# Computational notebook: a minibinder against [ribosomal protein bS18]-alanine N-acetyltransferase

The target is [ribosomal protein bS18]-alanine N-acetyltransferase from Mycobacteriales; the sequence shown may be one domain of it.

Target sequence: MTAPSEPVTLGALSPADAARCAELERQLFDGDDPWPAAAFNRELASKHNHYVGARAGGTLVGYAGISRLGRTPPFEYEVHTIGVDPAYQGRGIGRRLLDELLVFADGGAVFLEVRTDNEAAISLYRSVGFEQIGLRRRYYRASGADAYTMRREAL

Starting binder, the first parent sequence: MITFQEIYDEAESVREIYELMKEKLESGELEPDEEVRKAYEELREAIGGNEDKFTELFRELYELMGYKSKVAV

Structure prediction before any mutation:
């Protein structure tokens, strides 16, 4: 079914978004160390980080963040979080958010961890060049879930 | 318990500071409070491209401070 979608626009996250991000984190990542608002505020304050949000009609429905490692080329990067409001999942918003992070990475190598049973996220990451390079057992403390470490090689 | 200042005073290089932070966070001798998080960011800014690559140390310290990579799409 290919109905016209609601307009979703991407833009920078700001401190005013932190409380909404924390609400979405609790919904999306129960047992996987959801971030409180203070964590988003710390992430937004760091000049090494780039955070973007997705909005539908003024409401934040997604967010993502990446961190640059090192201060001079060649840079490497780490994806910290990508979250999409459950009501808006499956509409390509996650891919759009990830693409923004990869633009920021500007061809540098990118690392992330992802739950081993998160087939949708793993498929998304592979579609943009990430490959599994390791396994982190019990990476998520509360749930005990394992994670793959995935890496997108420098271009 | 040990303080960040004691680590800073003991280490002879930025790399040693990070390695000691990692060791002490793992053992529980160093608490990942706001002072330690701020020190992490300040030291991260001090590392130039002329030093050994610290990618794994940055990632390990970030995780020791309680952060985990997550995705739901």
């Amino acid at each position: 079914m290919t109905a016209p979608s609601e307009p979703v626009t991407l833009g920078a996250l700001s401190p005013a978004d932190a409380a909404r991000c924390a609400e979405l984190e609790r919904q999306l990542f129960d047992g996987d160390d959801p971030w409180p608002a203070a964590a988003f505020n710390r992430e937004l304050a760091s000049k090494h980080n780039h955070y973007v949000g997705a909005r539908a009609g003024g409401t934040l429905v997604g967010y993502a963040g990446i961190s640059r490692l090192g201060r001079t080329p060649p840079f490497e990067y780490e994806v910290h979080t990508i979250g999409v409001d459950p009501a808006y999942q499956g509409r390509g918003i996650g891919r759009r958010l990830l693409d923004e992070l990869l633009v920021f990475a500007d061809g540098g190598a990118v690392f992330l961890e992802v739950r081993t049973d998160n087939e949708a996220a793993i498929s998304l990451y592979r579609s943009v060049g990430f490959e599994q390079i390791g396994l982190r057992r019990r990476y998520y403390r509360a749930s005990g879930a394992d994670a793959y470490t995935m890496r997108r090689e420098a271009l | 318990m040990i303080t960040f200042q004691e680590i800073y005073d003991e280490a002879e290089s930025v790399r040693e500071i990070y390695e000691l932070m990692k060791e002490k966070l793992e053992s529980g001798e160093l608490e990942p409070d706001e002072e330690v998080r701020k020190a992490y960011e300040e030291l991260r800014e001090a590392i130039g491209g002329n030093e050994d690559k610290f990618t794994e140390l940055f990632r390990e310290l970030y995780e020791l401070m309680g952060y985990k990579s997550k995705v739901a799409v």

Every structure and every binding outcome below is a computer prediction, not a laboratory measurement.

## Mutant 1: Q5F

The mutation replaces Q5, on the binder's helix 1, with phenylalanine. Q5 has no steady contact with the target. Nearby on the target surface is R42, which the binder's helix 3 holds through a salt bridge from E34 and packing from R37.

For the Q5F variant, predicted binding to the target improves clearly, and Q5F is carried into the parent sequence.

F5 now packs on target R42, while E34 and R37 let go of it. Helix 1 also gains a backbone H-bond from Y8 to R71, and D9 H-bonds to and packs on S46. A likely reason is that a flat aromatic ring can lie against arginine's long side chain, which glutamine was not doing.

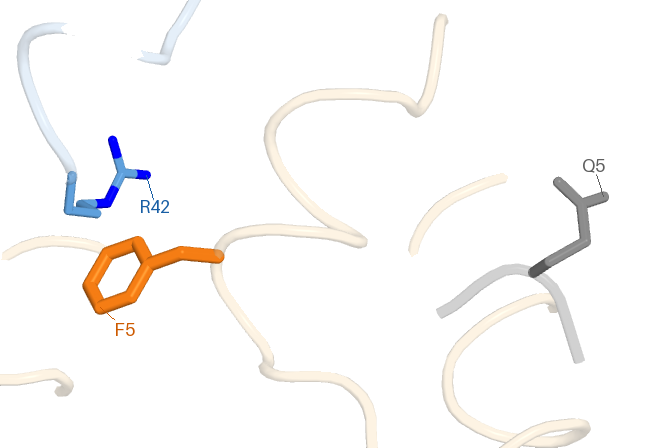
Close-up of Q5F, the old binder laid onto the new pose, with the old side chain gray, the new one orange and target residue R42 blue. In every panel, a dashed line is a polar contact in that particular model; some don't hold up in repeat predictions, and the text doesn't count them.

## Mutant 2: A11E

A11 sits in the loop after helix 1, where its backbone H-bonds to target R71. The mutation puts a longer, negatively charged side chain there.

With A11E, the modelled association of this binder with the target seems to deteriorate badly. The parent sequence stays as it was.

The model no longer settles on a trustworthy placement, so no new contacts can be read. Glutamate's opposite charge to R71 might have been expected to help; its extra bulk may be what this spot cannot take.

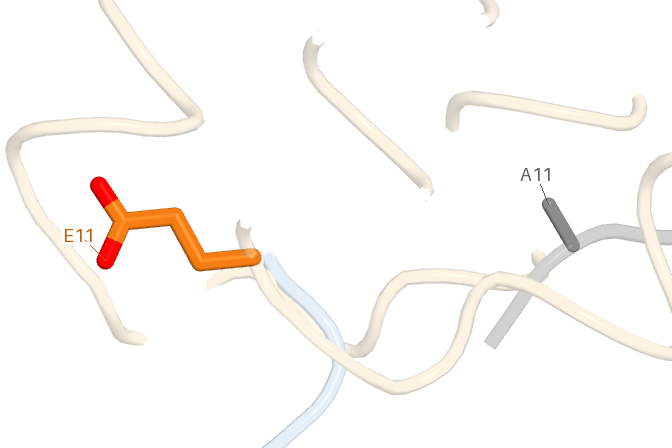
Close-up of A11E, the variant laid onto the parent's pose, with no target residue close enough to be drawn.

## Mutant 3: Y8W and A11E

Two mutations come together. Y8, on helix 1, becomes tryptophan, and A11 again becomes glutamate. In the parent, both residues reach target R71 through backbone H-bonds.

Entry for Y8W with A11E: relative to the parent sequence, predicted binding deteriorates by a wide margin. Neither mutation is kept.

Again no reliable pose emerges. A11E alone already gives a large predicted loss, so this pair says little about Y8W, whose own effect remains unknown.

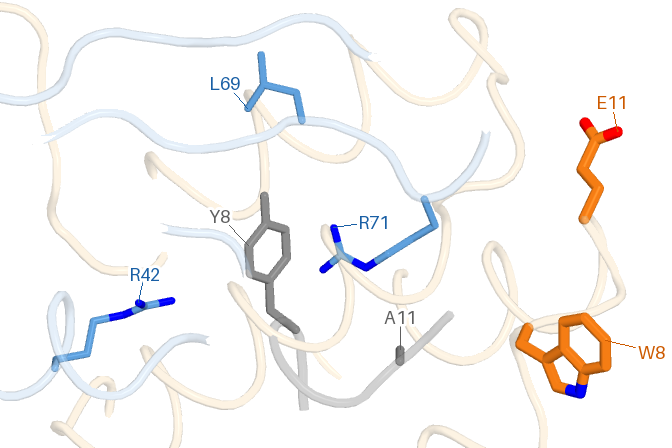
Close-up of Y8W with A11E, the variant laid onto the parent's pose, showing target residues R42, L69 and R71.

## Mutant 4: E63L

E63 lies on helix 4 and forms a salt bridge with target R136. Leucine is of similar size but carries no charge.

Benchmarked against the parent sequence, the E63L variant ranks far lower for predicted binding. E63 stays.

The prediction offers no dependable contacts for L63. The probable cause is the lost charge pairing: leucine cannot answer the positive charge of R136.

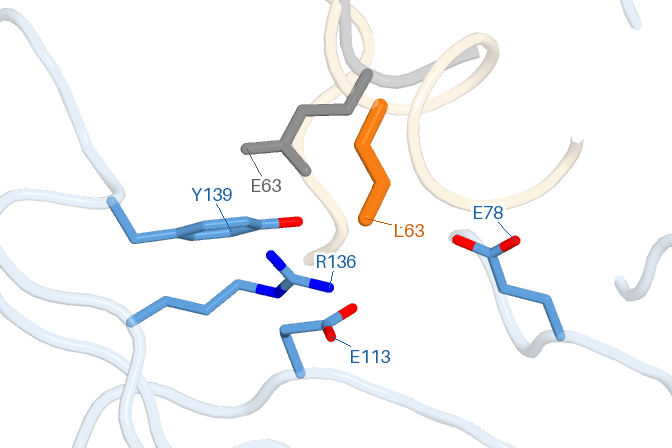
Close-up of E63L, showing target residues E78, E113, R136 and Y139.

## Mutant 5: K68P and S69P

Both mutations fall in the loop leading into the binder's strand. The K68 side chain H-bonds to the backbone of target Y139 and packs on that residue, with the like charge of R141 nearby. The S69 side chain H-bonds to the backbone of V79 and E113 and packs on E113, while its own backbone H-bonds to Y139 and Y140.

For the K68P, S69P variant, predicted binding to the target deteriorates severely, and the parent sequence is unchanged.

The model cannot place the double mutant with confidence. Proline has no backbone N-H and no polar side chain, so it is probably a poor substitute in a loop this rich in H-bonds. Which of the two prolines does more harm cannot be told.

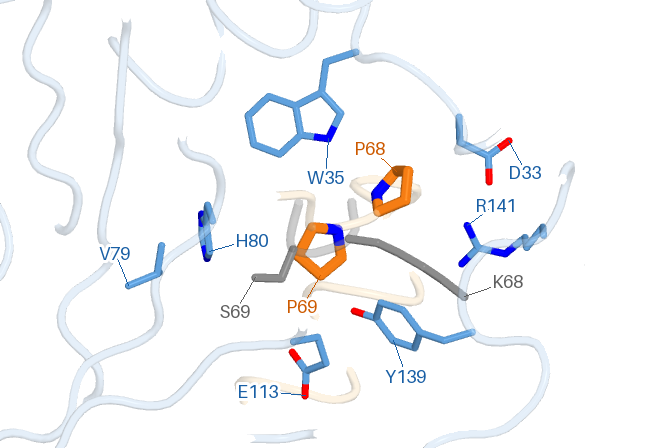
Close-up of K68P with S69P, showing target residues D33, W35, V79, H80, E113, Y139 and R141.

## Mutant 6: T55R

T55, on helix 4, H-bonds to target E76 and packs on E76 and F111. Arginine is much longer and positively charged.

With T55R, the modelled association with the target seems to deteriorate, plainly though not drastically. T55 is retained.

This time the pose is readable. R55 H-bonds to the backbone of P74 and packs on P74 and E76, but the contact with F111 is gone. Elsewhere, Y67 gains an H-bond to R42 and R59 no longer packs on E78. Arginine is probably too long for the compact spot that threonine fills.

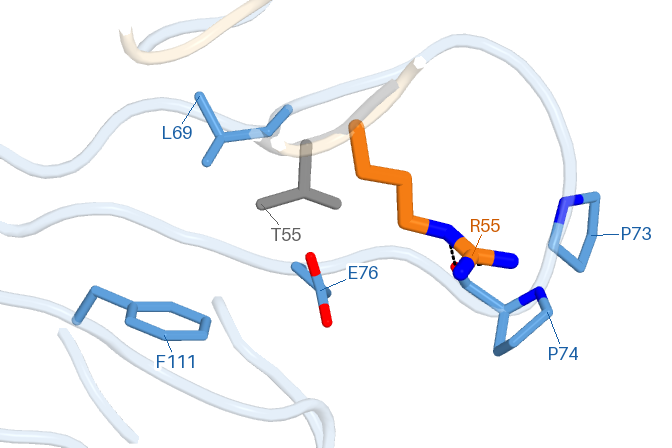
Close-up of T55R, showing target residues L69, P73, P74, E76 and F111.

## Mutant 7: F5K and Y67S

F5, brought in by the first mutant, packs on target R42. Y67, in the loop after helix 4, packs on W35 and A39. Here F5 becomes lysine and Y67 becomes serine.

Entry for F5K with Y67S: relative to the parent sequence, predicted binding deteriorates heavily. Both aromatic residues stay.

No firm pose is available. Two aromatic contacts are removed at once, and lysine also brings a positive charge towards R42, so either mutation could plausibly be responsible.

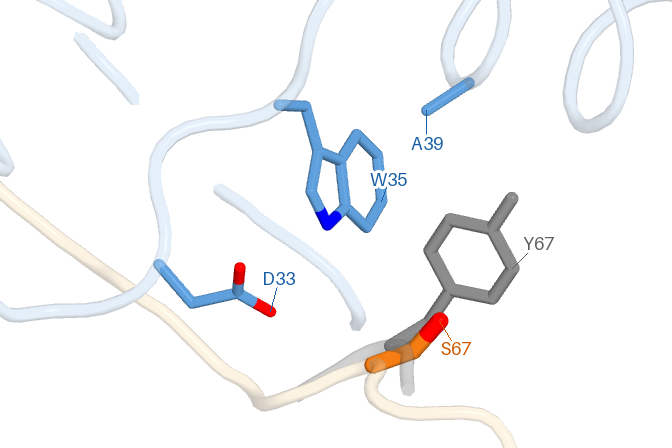
Close-up of Y67S, showing target residues D33, W35 and A39.

## Mutant 8: R59F

R59, on helix 4, makes salt bridges with target E78 and E113 and packs on L69, E78 and F111. The like charge of R136 is also close. Phenylalanine keeps bulk but loses the charge.

Benchmarked against the parent sequence, the R59F variant ranks far lower for predicted binding. R59 remains.

The variant has no well-defined placement. The likeliest explanation is that an uncharged ring leaves two target glutamates without their partner.

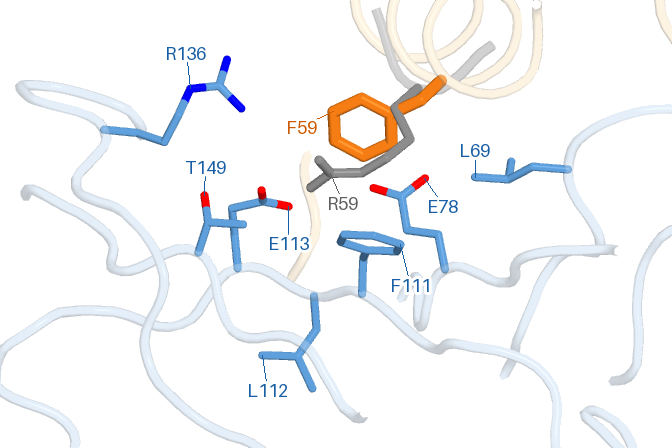
Close-up of R59F, showing target residues L69, E78, F111, L112, E113, R136 and T149.

## Mutant 9: D9E and Y62T

D9, on helix 1, has a salt bridge with target R42, an H-bond to S46, packing on S46 and a backbone H-bond to H48. Y62, on helix 4, H-bonds to E43 and packs on H80. D9 becomes glutamate and Y62 becomes threonine.

For the D9E, Y62T variant, predicted binding to the target deteriorates strongly. The parent sequence carries on unaltered.

E9 still H-bonds to and packs on S46, and it H-bonds to the backbone of K47, but the salt bridge with R42 and the backbone H-bond to H48 disappear. T62 packs on H80 and H-bonds to E78 instead of E43. Y67 gains an H-bond to R42. The lost charge pairing at R42 may matter, but the two mutations cannot be separated.

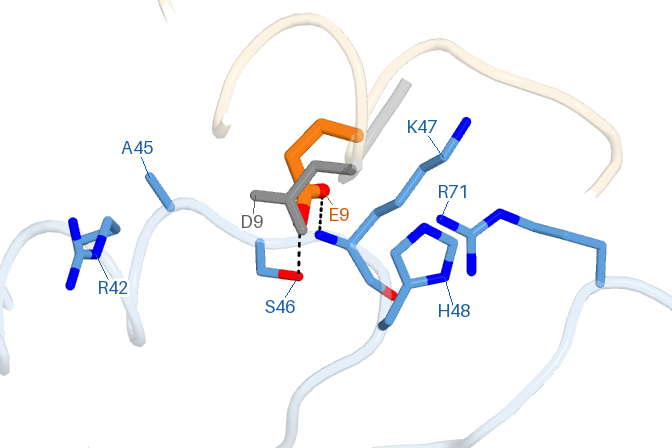
Close-up of D9E, showing target residues R42, A45, S46, K47, H48 and R71.

## Mutant 10: K70L

K70 begins the binder's strand. Its side chain forms a salt bridge with target E25 and packs on F29, D32 and D33, while its backbone pairs with H80 and I82. Leucine gives up the charge.

With K70L, the modelled association with the target seems to hold at about the same level. The mutation is not carried forward, and K70 stays.

L70 packs on F29 and Y140, keeps the backbone pairing and adds a backbone H-bond to T81. V73 picks up packing on A120, while S69 loses its H-bond to the backbone of E113. Greasy contact probably makes up for the missing salt bridge.

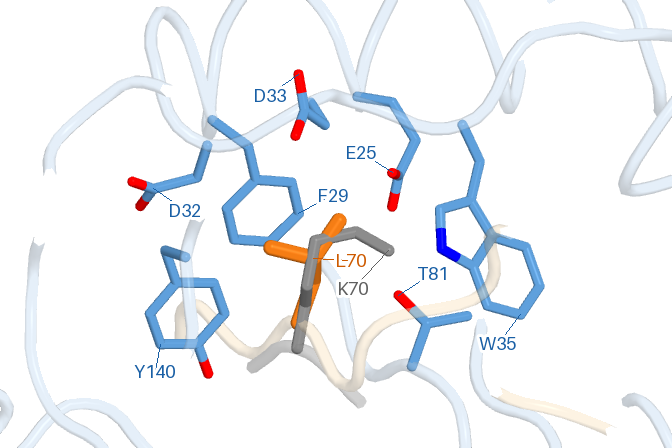
Close-up of K70L, showing target residues E25, F29, D32, D33, W35, T81 and Y140.

## Mutant 11: T55S and Y67N

T55 is tested again, now as serine, together with Y67 as asparagine. T55 H-bonds to target E76 and packs on E76 and F111; Y67 packs on W35 and A39.

Entry for T55S with Y67N: relative to the parent sequence, predicted binding deteriorates greatly. Neither mutation is adopted.

The pose is too uncertain to interpret. Serine retains a hydroxyl but lacks threonine's methyl group, and asparagine has no aromatic ring, so both changes trim nonpolar surface. Their shares in the loss are unknown.

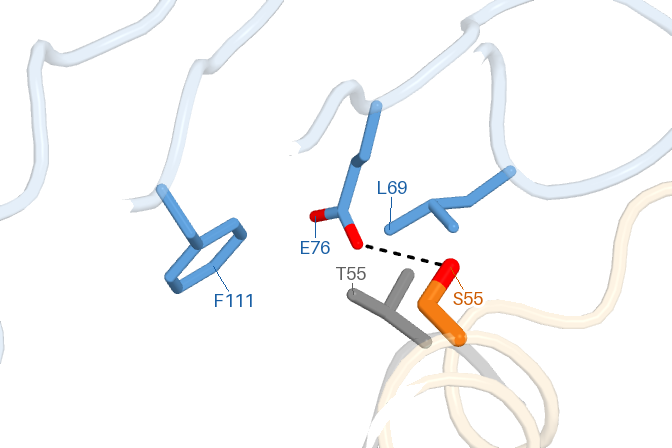
Close-up of T55S, showing target residues L69, E76 and F111.

## Mutant 12: E12V and V73I

E12, in the loop after helix 1, has a salt bridge with target K47. V73, near the binder's C-terminus, pairs by backbone with G90 and packs on G94 and L124. Both change, E12 to valine and V73 to the slightly larger isoleucine.

Benchmarked against the parent sequence, the E12V, V73I variant ranks much lower for predicted binding. The parent keeps E12 and V73.

No confident arrangement is found. Valine cannot pair with the charge on K47, which is one plausible cause, but the effect of V73I is not isolated.

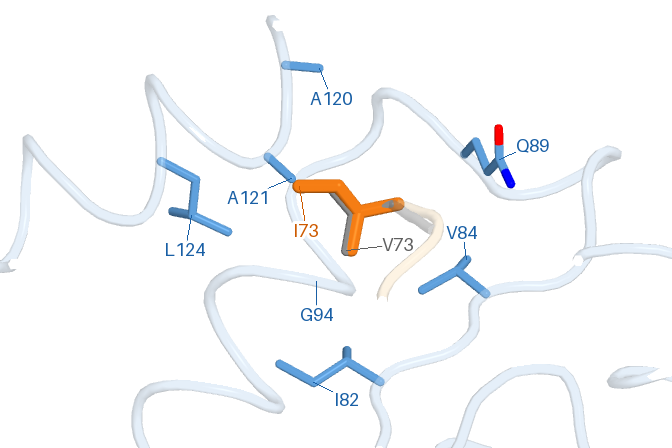
Close-up of V73I, showing target residues I82, V84, Q89, G94, A120, A121 and L124.

## Mutant 13: F5Y and Y67L

F5, packed on target R42, becomes tyrosine. Y67, packed on W35 and A39, becomes leucine.

For the F5Y, Y67L variant, predicted binding to the target deteriorates, by a moderate step. The parent sequence is kept.

Y5 still packs on R42 and adds H-bonds to the backbone of R42 and to E43. L67 still packs on W35 and A39, and K70 gains an H-bond to the backbone of D33. On paper these contacts look at least as rich as before, so they do not explain the decline.

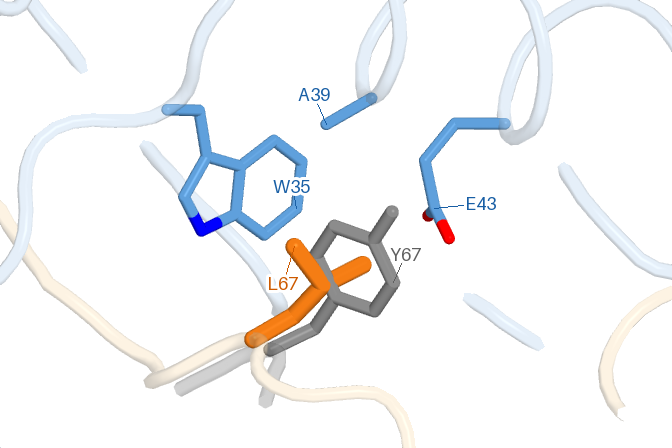
Close-up of Y67L, showing target residues W35, A39 and E43.

## Mutant 14: Y62H and E63G

These neighbors sit on helix 4. Y62 H-bonds to target E43 and packs on H80; E63 has its salt bridge with R136. Histidine and glycine replace them.

With Y62H and E63G, the modelled association with the target seems to deteriorate profoundly. Both original residues remain.

No usable pose results. Glycine has no side chain to meet R136, and E63L, also uncharged, fares badly by itself. The part played by Y62H stays open.

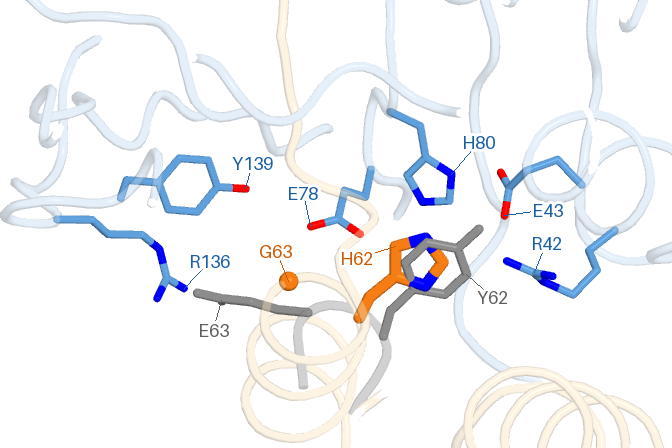
Close-up of Y62H with E63G, showing target residues R42, E43, E78, H80, R136 and Y139.

## Mutant 15: S13R

S13, in the loop after helix 1, lies at the edge of the interface with only marginal contact to target R71. The mutation installs a long, positively charged side chain.

Entry for S13R: relative to the parent sequence, predicted binding deteriorates dramatically. S13 stays.

The model gives no trustworthy position for R13. Repulsion between two arginines, R13 on the binder and R71 on the target, is a reasonable suspicion.

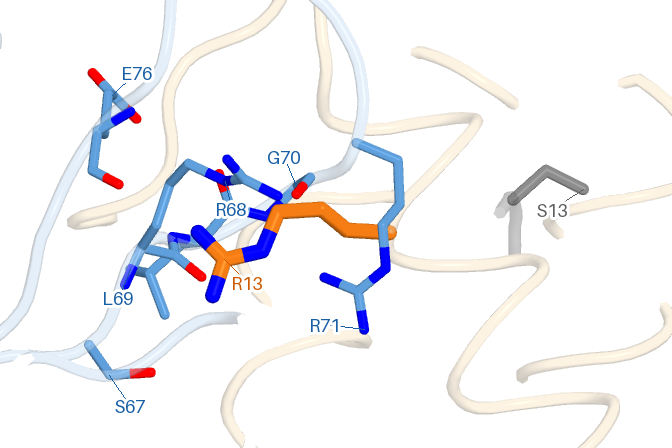
Close-up of S13R, the variant laid onto the parent's pose, showing target residues S67, R68, L69, G70, R71 and E76.

## Mutant 16: L20R and V71A

L20, on helix 2, has no steady target contact. V71, in the strand, packs on target I82, V114, A121 and Y125, and its backbone H-bonds to N118. L20 becomes arginine and V71 becomes alanine.

Benchmarked against the parent sequence, the L20R, V71A variant ranks far higher for predicted binding. Both mutations enter the parent sequence.

R20 still touches nothing on the target. A71 keeps the backbone H-bond to N118 but loses the packing. Elsewhere, Y62 H-bonds to N49, K68 forms a salt bridge with D33, and V73 packs on A120. These gains may contribute, but the contacts do not fully account for so large a change, nor show which mutation drives it.

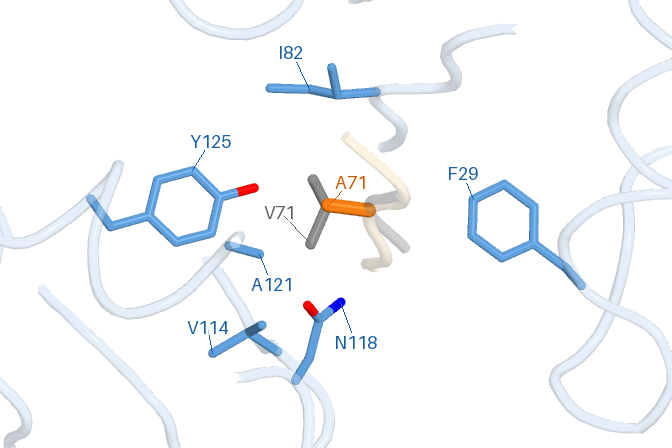
Close-up of V71A, showing target residues F29, I82, V114, N118, A121 and Y125.

## The best design overall

The best design is the parent sequence as it now stands, carrying Q5F, L20R and V71A. It is predicted to bind far better than the starting binder, though whether it binds in reality is unknown.

Final binder sequence: MITFFEIYDEAESVREIYERMKEKLESGELEPDEEVRKAYEELREAIGGNEDKFTELFRELYELMGYKSKAAV

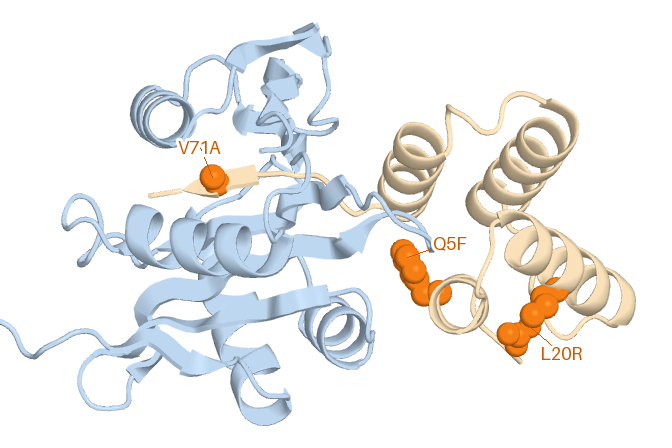
The whole final complex, with the target pale blue, the binder pale orange and the side chains that differ from the start shown as orange spheres.

## What this target wants from a binder

The predictions favor charge pairing along helix 4. Position 59 needs a positive side chain for target E78 and E113, and position 63 a negative one for R136; losing either charge in a single mutation is costly. Position 55 favors threonine, small enough to sit by E76 and F111. Arginine there is worse, while serine is tested only alongside Y67N.

On helix 1, the predictions favor phenylalanine at position 5, against target R42. Lysine and tyrosine both appear in weaker variants, but always with a change at Y67. The following loop favors alanine at position 11 and serine at 13, and large charged replacements are best avoided at both. Acids at positions 9 and 12 face R42 and K47, though their importance is not isolated.

Y67 packs on W35 and A39, and all three variants that replace it rank lower, each with a second mutation present. Keeping the tyrosine is the cautious choice. The same caution applies to Y62, beside H80. Positions 68 and 69 offer polar side chains and a backbone that H-bonds, so prolines there are a poor bet, at least as a pair.

The strand from 70 to 73 relies largely on backbone pairing with the target's H80, I82, V84 and G90. Position 70 accepts lysine or leucine about equally. Position 71 accepts alanine in the best design, although the benefit cannot be separated from L20R. V73 fits among G94, A120, A121 and L124, and enlarging it is unproven.